Designing a nanobody against NusB, substitution by substitution

A glutamine on a helix near the N-terminus, offering hydrogen bonds from among leucine and tyrosine neighbours, is the landmark of this site. The target is the transcription antitermination protein NusB from Negativicoccus succinicivorans, and the binder is a 122-residue nanobody. All structures and effects described here come from computational prediction, so real binding may differ.

Target sequence: MTRRQARIQALQLLYSHEINPEAEKSVLPDQESSGHDEYAQKIITAVDQNQTAIDVLINRYSKNWNTAQMNKVDLVLLRMAIAESKYIEDEELTPAIIINEALDLTRQYSTDEAVRFVNGVLDAAMKDS

Starting nanobody: QVQLQESGGGLVQAGGSLRLSCAASGRTISDYTMGWFRQAPGKEREFVAAVSASGTLRYNADSVKGRFTISRDNAKNTVSLQMNSLKPEDTAVYYCAAIGFDTEVKGMQTYWGQGTQVTVSS

Here is the predicted structure of the unmutated complex.
Amino acid sequence: MTRRQARIQALQLLYSHEINPEAEKSVLPDQESSGHDEYAQKIITAVDQNQTAIDVLINRYSKNWNTAQMNKVDLVLLRMAIAESKYIEDEELTPAIIINEALDLTRQYSTDEAVRFVNGVLDAAMKDS
Amino acid sequence: QVQLQESGGGLVQAGGSLRLSCAASGRTISDYTMGWFRQAPGKEREFVAAVSASGTLRYNADSVKGRFTISRDNAKNTVSLQMNSLKPEDTAVYYCAAIGFDTEVKGMQTYWGQGTQVTVSS
Repeated sequence: MTRRQARIQALQLLYSHEINPEAEKSVLPDQESSGHDEYAQKIITAVDQNQTAIDVLINRYSKNWNTAQMNKVDLVLLRMAIAESKYIEDEELTPAIIINEALDLTRQYSTDEAVRFVNGVLDAAMKDS
Repeated sequence: QVQLQESGGGLVQAGGSLRLSCAASGRTISDYTMGWFRQAPGKEREFVAAVSASGTLRYNADSVKGRFTISRDNAKNTVSLQMNSLKPEDTAVYYCAAIGFDTEVKGMQTYWGQGTQVTVSS
């Protein structure tokens, strides 16, 4: 599975959890289903284990929105990108790669207006310590 | 358009087991994340379980972890939910969902079945 495909699967799975207002759920994948989706599993685990801290950063830099009112696709894309940047250690992951991948998925799965929003939040959040 | 039809609901005693099935038509499910959701009377619909399009990743709500197993059969265009160690609080209408991107419509799309009733008696 390519890293793009892994991000698409993670996006769909994490989004499935968010389309219900009661979103406090376990996200750990079934171990029997691993093997070919290792990177998707890393993203999902990183988001689940760090969601409170990730959402604090999103709320800080999304001045016109909060996570409860945000478009759910955009919210999940932001969570995934911040998780990849701050909680996944990989020499091949640079901020530029992570942001470009997130913006490509935003163009495909959300709106053109969302691209500017996601870019601005990610640029600020990834510079935050 | 994806049409989804659930089956397999019914009445079962606490501690028992039940297997739900969801048949898809109109389009294959091979590109969709498939999920099960449930809604008890007077409550909001809640996530139960999901399985990735490839079938290699599964995701369970904490309340059902270790008790429920989602599976899919892309060749038969079906998704199933094996429910073990059932509790009265599992009583709800269970809905199958297909989540993904259609080439005809921008954005993430979610398609819902009609629901099947599960009742767990104490």

Numbering runs sequentially along each chain, with no antibody scheme. That glutamine is the target's Gln12, and it starts out hydrogen bonded to Thr33 in the binder's CDR1. CDR2 lies against target Gln9, Leu13 and Asp37, CDR3 covers target Tyr15 and Tyr109, and the framework meets target His17 and Ile19. Every substitution is in the binder, and each design is made from and compared with the baseline, meaning the best design so far.

We begin with serine 52 to tyrosine in CDR2, and this variant's predicted binding is much weaker than the baseline's. Ser52 hydrogen bonds to target Gln9, whereas the tyrosine design has no reliable placement on the target. An aromatic ring is probably too large for a position this close to the helix.

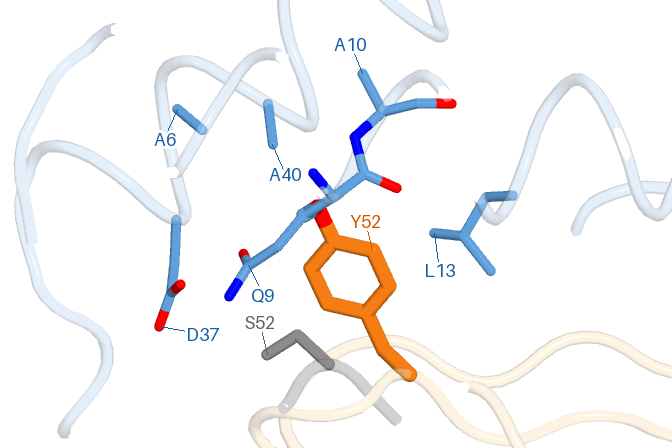
Serine 52 to tyrosine near target Gln9, Leu13 and Asp37, with the old side chain gray, the new one orange and target residues blue. Each close-up shows one of several predicted models, with close polar atoms joined by dashes; only those that persist from model to model count as bonds in the text.

With alanine 53 to proline and arginine 58 to lysine together in CDR2, affinity improves in silico. Ala53 only grazes target Gln12, while proline rests against target Gln9. Arg58's backbone hydrogen bond to target Asp30 gives way to slight contact from the lysine. Binder Leu57 gains packing with target Ala40 and Gln41, and binder Tyr59 with target Asp48, although binder Ser52 and Ser54 lose their hydrogen bonds to Gln9. The loop seems to reseat itself, but neither substitution can be credited alone. Both enter the baseline.

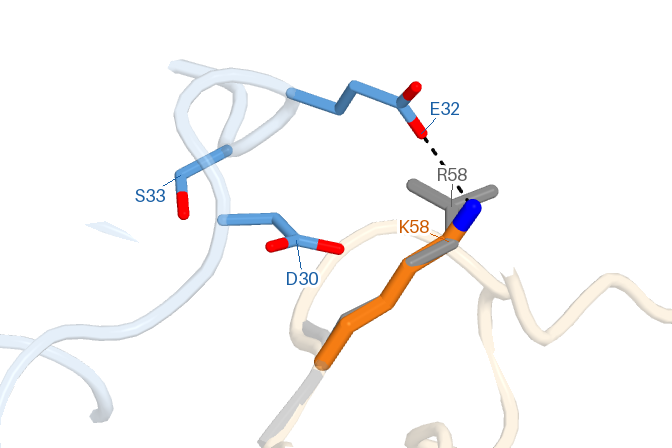
Arginine 58 to lysine, with target Asp30, Glu32 and Ser33.

With threonine 56 to serine, also in CDR2, the binder is expected to hold the target less tightly. Both side chains hydrogen bond to target Asp37, so the contacts do not explain the drop. Threonine's methyl group may help orient the hydroxyl or steady the loop.

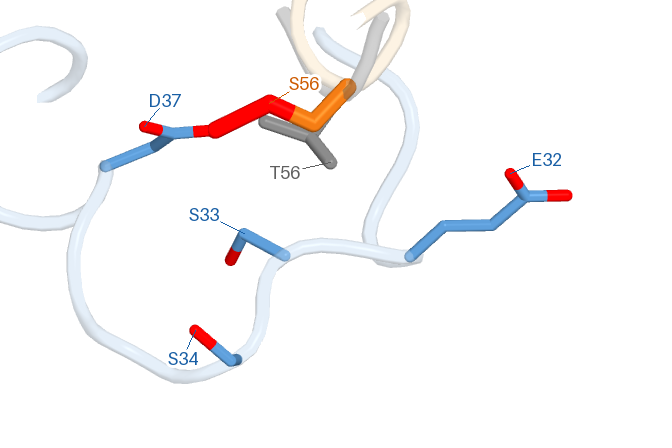
Threonine 56 to serine, with target Ser33, Ser34 and Asp37.

The tyrosine 59 to asparagine form performs far worse than the baseline in the prediction. Tyr59, at the end of CDR2, packs against target Leu13, His17, Lys25 and Asp48 and hydrogen bonds to the latter two. With asparagine, no dependable complex emerges. A short amide presumably cannot supply both the ring's packing surface and the hydroxyl's reach.

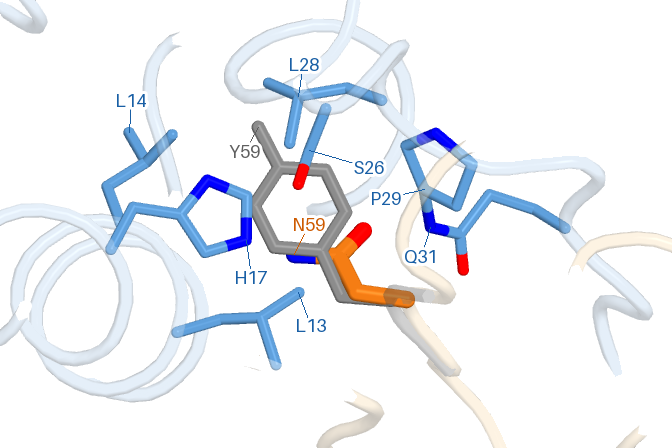
Tyrosine 59 to asparagine, with target Leu13, Leu14 and His17.

Threonine 33 to lysine in CDR1 takes predicted binding down. Thr33 hydrogen bonds to target Gln12 through both backbone and side chain, and packs against it and target Leu13. The lysine design docks differently, with Lys33 bonding to the backbone of target Asn59, Ser62, Asn64 and Trp65. A long, charged side chain likely fits poorly at the original site, and the new contacts do not compensate.

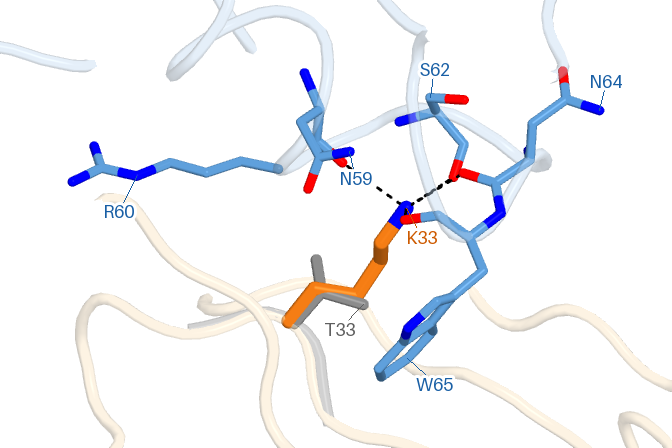
Threonine 33 to lysine, with the old binder laid onto the new pose near target Asn59, Ser62, Asn64 and Trp65.

Pairing tyrosine 59 to asparagine with glycine 100 to leucine in CDR3 gives computed binding far weaker than the baseline's. Gly100 only brushes target Gln12, Tyr59 has the broad contacts just described, and the double variant cannot be placed with confidence. Asparagine does that on its own, so all we learn about the leucine is that it provides no rescue.

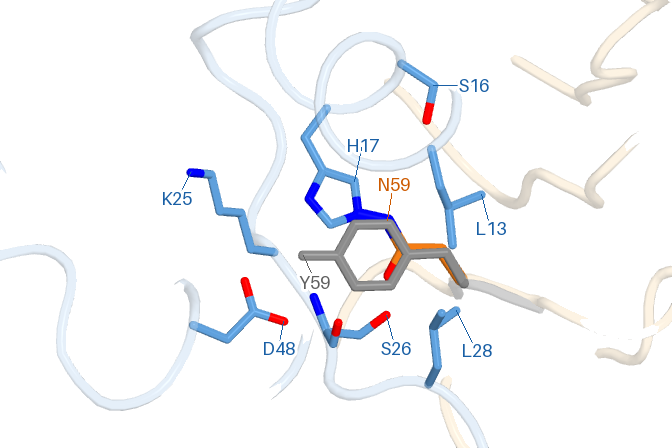
Tyrosine 59 to asparagine in the double variant, with target Leu13, His17, Lys25 and Asp48.

For tyrosine 59 to tryptophan, in silico affinity declines sharply. Tyrosine's packing on target Leu13 and His17 and its bond to target Asp48 again give way to an uncertain pose. Tryptophan is aromatic but wider, and has no hydroxyl. Taken with asparagine, this suggests that the site is matched to tyrosine's particular shape and polar tip.

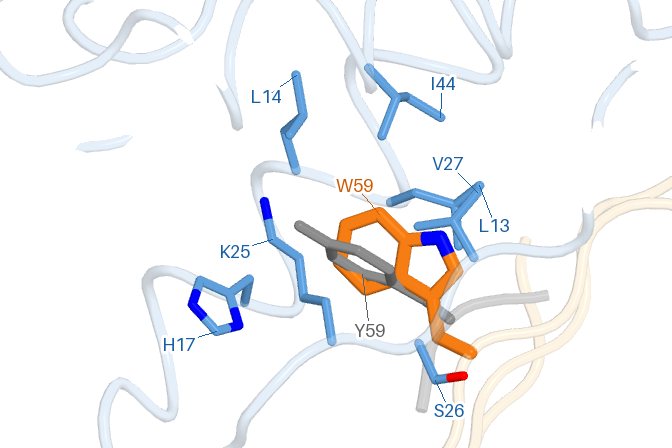
Tyrosine 59 to tryptophan, with target Leu13, His17, Lys25 and Ile44.

With phenylalanine 101 to leucine in CDR3, the binder is predicted to bind more avidly. Phe101 packs against target Leu11, Gln12 and Tyr109, while leucine keeps only Tyr109, so added contact is not the explanation. Perhaps a smaller hydrophobic group lets the loop settle more comfortably. Leu101 joins the baseline.

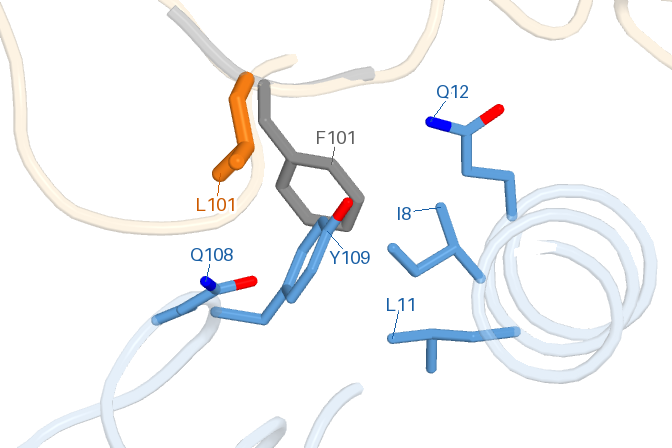
Phenylalanine 101 to leucine, with target Leu11, Gln12 and Tyr109.

The tyrosine 32 to glutamate form, altered in CDR1, fares much worse than the baseline when modelled. Tyr32 hardly touches target Gln12, and glutamate makes no lasting target contact. However, its binder neighbours Asp31 and Thr33 both lose their backbone hydrogen bonds to Gln12, and new contacts elsewhere, such as binder Phe37 against target Ser16, do not make up the difference. The tyrosine probably supports the loop shape that presents this backbone.

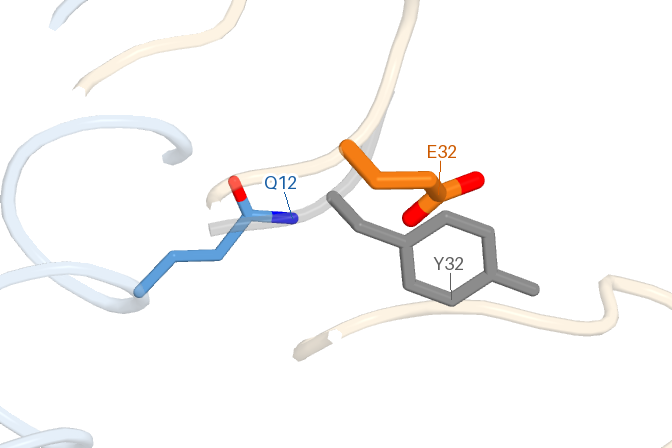
Tyrosine 32 to glutamate, with target Gln12.

Serine 52 to alanine sends predicted binding up. In the current baseline, Ser52 only skims target Gln9 and Leu13, whereas alanine packs against Gln9. Binder Ser54 also gains a backbone hydrogen bond to Gln9, and framework Arg45 gains a hydrogen bond to target Asn20. Dropping a hydroxyl that no longer bonds to the target may let CDR2 sit closer, consistent with tyrosine being too bulky here. Ala52 is carried forward.

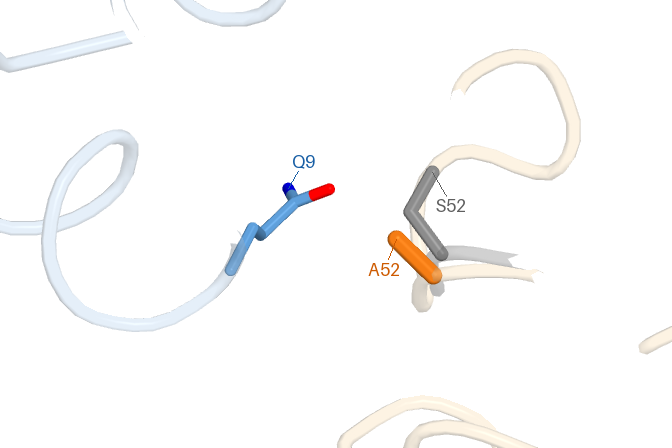
Serine 52 to alanine, with target Gln9.

Next is glycine 107 to methionine in CDR3, whose computed binding is weaker than the baseline's. Both residues make only glancing contact with target Gln108, Tyr109 and Ser110, and methionine also brushes target Thr111. Meanwhile binder Lys106 loses its salt bridge to target Asp112, and binder Ser54 loses its backbone bond to target Gln9. The side chain appears to disturb the loop without finding useful packing.

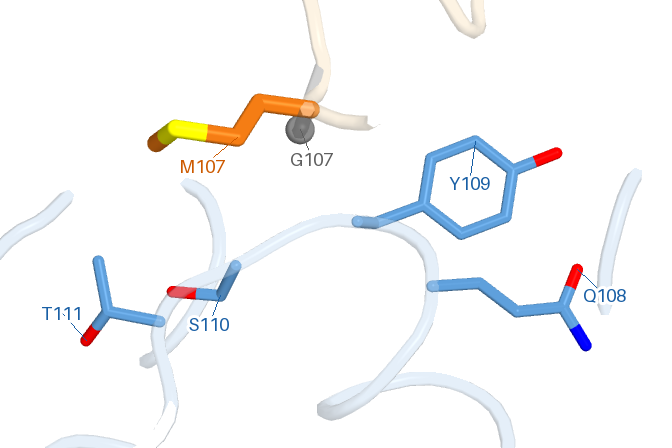
Glycine 107 to methionine, with target Gln108, Tyr109, Ser110 and Thr111.

For serine 54 to leucine in CDR2, affinity declines in silico. Ser54 hydrogen bonds to target Gln9 and Asp37, while leucine merely packs against target Met1 and Gln9. An amide and a carboxylate both benefit from polar partners, so hydrophobic contact is likely a poor exchange.

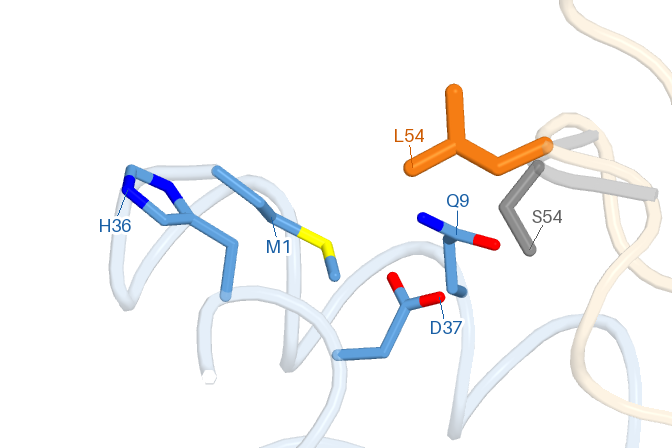
Serine 54 to leucine, with target Met1, Gln9 and Asp37.

With glycine 107 to serine, the prediction is again for less avid binding. Serine, like glycine, scarcely touches target Gln108 and Tyr109. Binder Leu57 gains packing with target Asp37, but the Lys106 salt bridge and Ser54 backbone bond disappear as they do with methionine, along with the backbone bond from binder Met108 to Tyr109. Since even a small side chain has this effect, the loop may need a conformation that only glycine adopts easily.

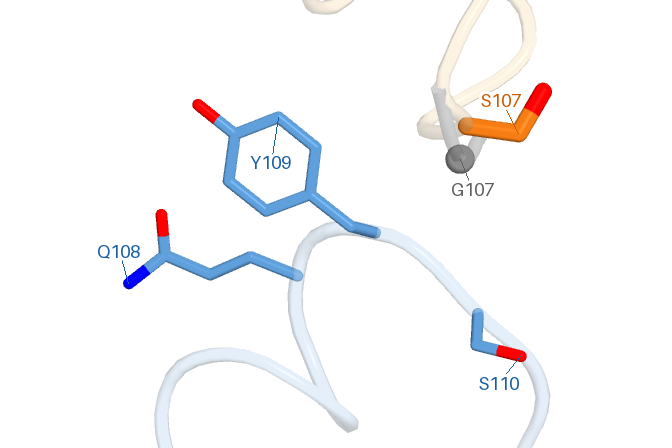
Glycine 107 to serine, with target Gln108, Tyr109 and Ser110.

The form combining threonine 33 to leucine with glycine 107 to isoleucine performs far below the baseline computationally, with no trustworthy pose. Leucine removes the hydroxyl that bonds to target Gln12, and isoleucine puts a branched side chain where glycine lies beside target Tyr109. Either could be harmful, and their shares cannot be separated.

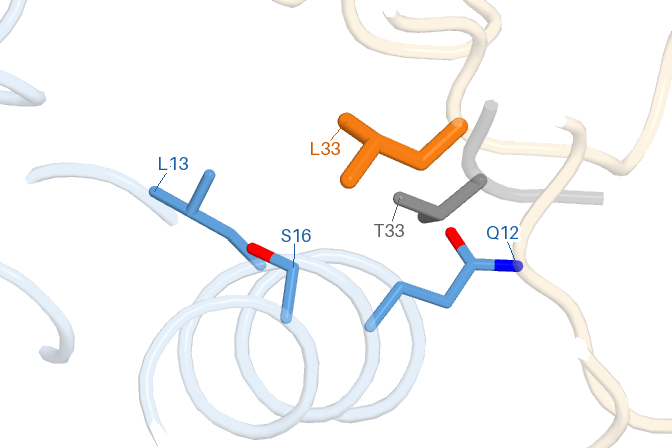
Threonine 33 to leucine, with target Gln12, Leu13 and Ser16.

Methionine 108 to leucine in CDR3 lowers predicted binding. Met108 nestles among target Leu11, Gln12, Tyr15, Val73 and Tyr109. Leucine keeps the backbone bond to Tyr109 and much of the packing, but loses Leu11 and Gln12, and binder Ser54's backbone bond to target Gln9 goes too. The shorter, branched side chain probably fills this pocket less completely.

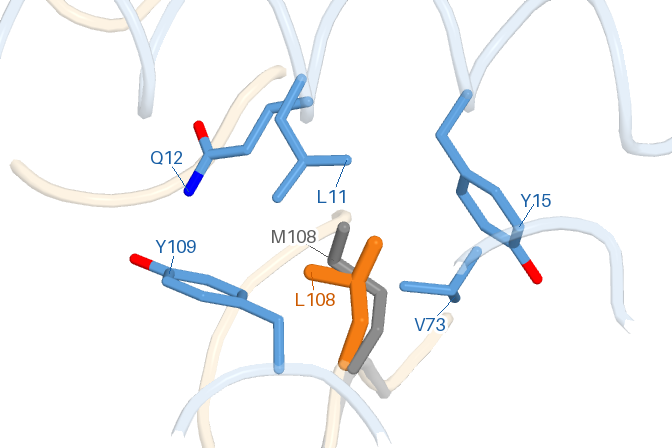
Methionine 108 to leucine, with target Leu11, Gln12, Tyr15, Val73 and Tyr109.

The aspartate 31 to glutamate variant, in CDR1, has predicted binding on par with the baseline's. Both residues hydrogen bond to target Gln12 through the backbone, which plausibly explains why a longer side chain of the same charge makes little difference. The baseline keeps Asp31.

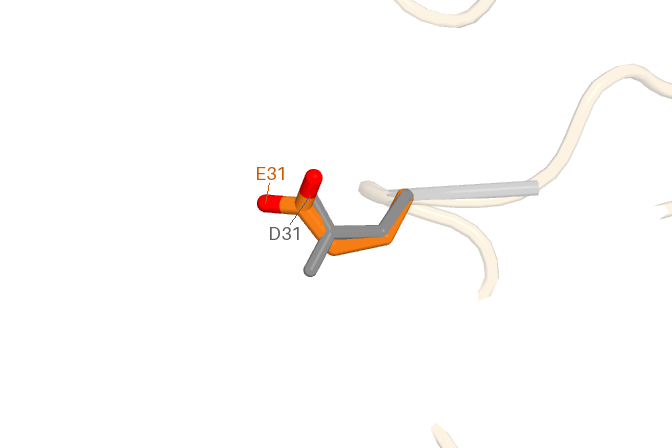
Aspartate 31 to glutamate, with no target residue close enough to be drawn.

For methionine 108 to tryptophan, in silico affinity falls steeply. Methionine fits between target Leu11, Tyr15, Val73 and Tyr109, but tryptophan leaves the binder without a convincing pose. The rigid double ring is likely too large, and together with leucine it points to a pocket suited to a slender, flexible chain.

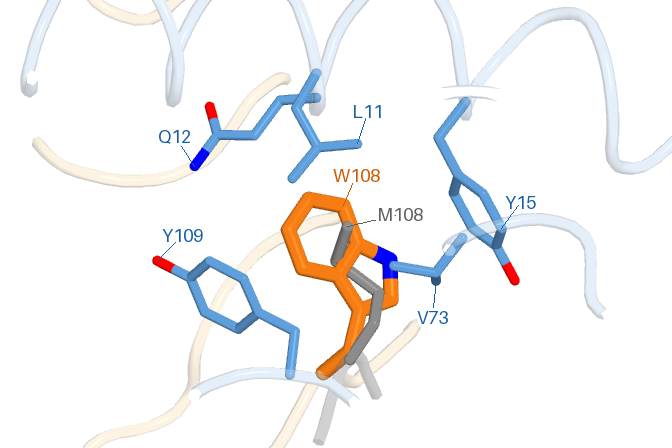
Methionine 108 to tryptophan, with target Leu11, Tyr15, Val73 and Tyr109.

With alanine 50 to phenylalanine in CDR2 and leucine 101 to aspartate in CDR3, the binder is expected to bind far less avidly. Phe50 packs against target Leu13 and Ser16, which alanine only grazes. Asp101 retains leucine's contact with target Tyr109 and adds a hydrogen bond to target Gln108. In the framework, though, Phe37, Arg45 and Phe47 lose interactions with target Ile19, Asn20 and Ser16, respectively. The ring may push the framework away, or the charge may be costly beside Tyr109, and this pairing cannot tell us which.

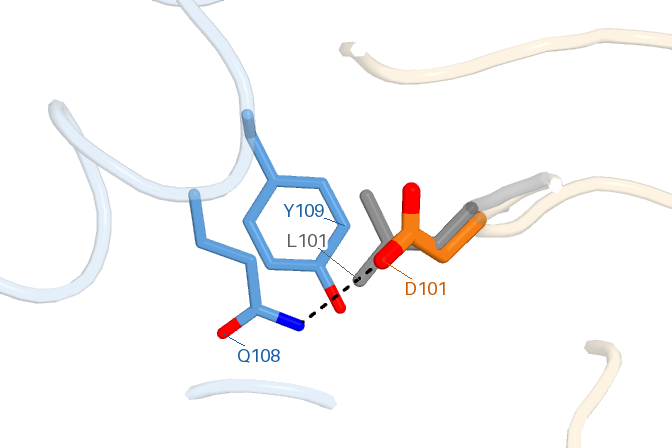
Leucine 101 to aspartate, with target Gln108 and Tyr109.

The best design overall carries serine 52 to alanine, alanine 53 to proline, arginine 58 to lysine and phenylalanine 101 to leucine. Its predicted binding is far better than the starting nanobody's, and its interface is modelled with confidence.

Final nanobody: QVQLQESGGGLVQAGGSLRLSCAASGRTISDYTMGWFRQAPGKEREFVAAVAPSGTLKYNADSVKGRFTISRDNAKNTVSLQMNSLKPEDTAVYYCAAIGLDTEVKGMQTYWGQGTQVTVSS

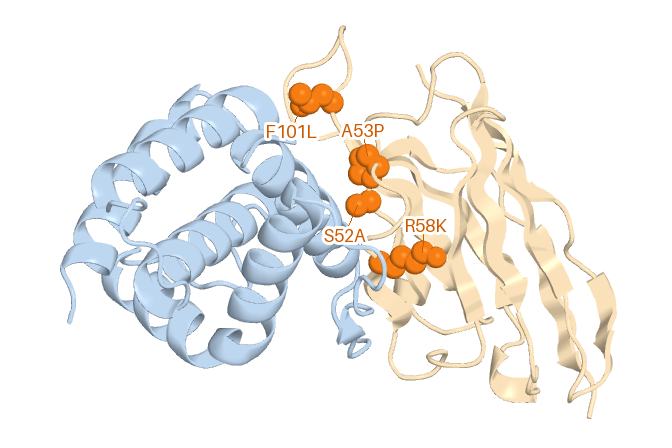
The final complex, with the target pale blue, the binder pale orange and side chains that differ from the start shown as orange spheres.

The predictions favor a binder that meets target Gln12 with Thr33 and a CDR1 backbone apparently supported by Tyr32, while position 31 accepts either acidic residue. In CDR2 they favor a small, nonpolar Ala52 against target Gln9, the Pro53 and Lys58 pair, and the hydroxyls of Ser54 and Thr56 toward target Asp37. Tyrosine is preferred at 59, spanning target Leu13, His17 and Asp48. In CDR3 they favor leucine at 101, glycine at 107 beside the Lys106 salt bridge, and methionine at 108 in the pocket lined by target Tyr15 and Tyr109. Binder Phe37, Ile99 and Trp112 supply hydrophobic cover for target Ile19, although none is tested by substitution.

The same predictions argue against large rings at binder positions 52 and 108, a side chain at 107, lysine at 33, glutamate at 32, leucine at 54, and either shrinking or enlarging Tyr59. On this surface they favor side chains that fit closely while preserving the hydrogen bonds of their neighbours.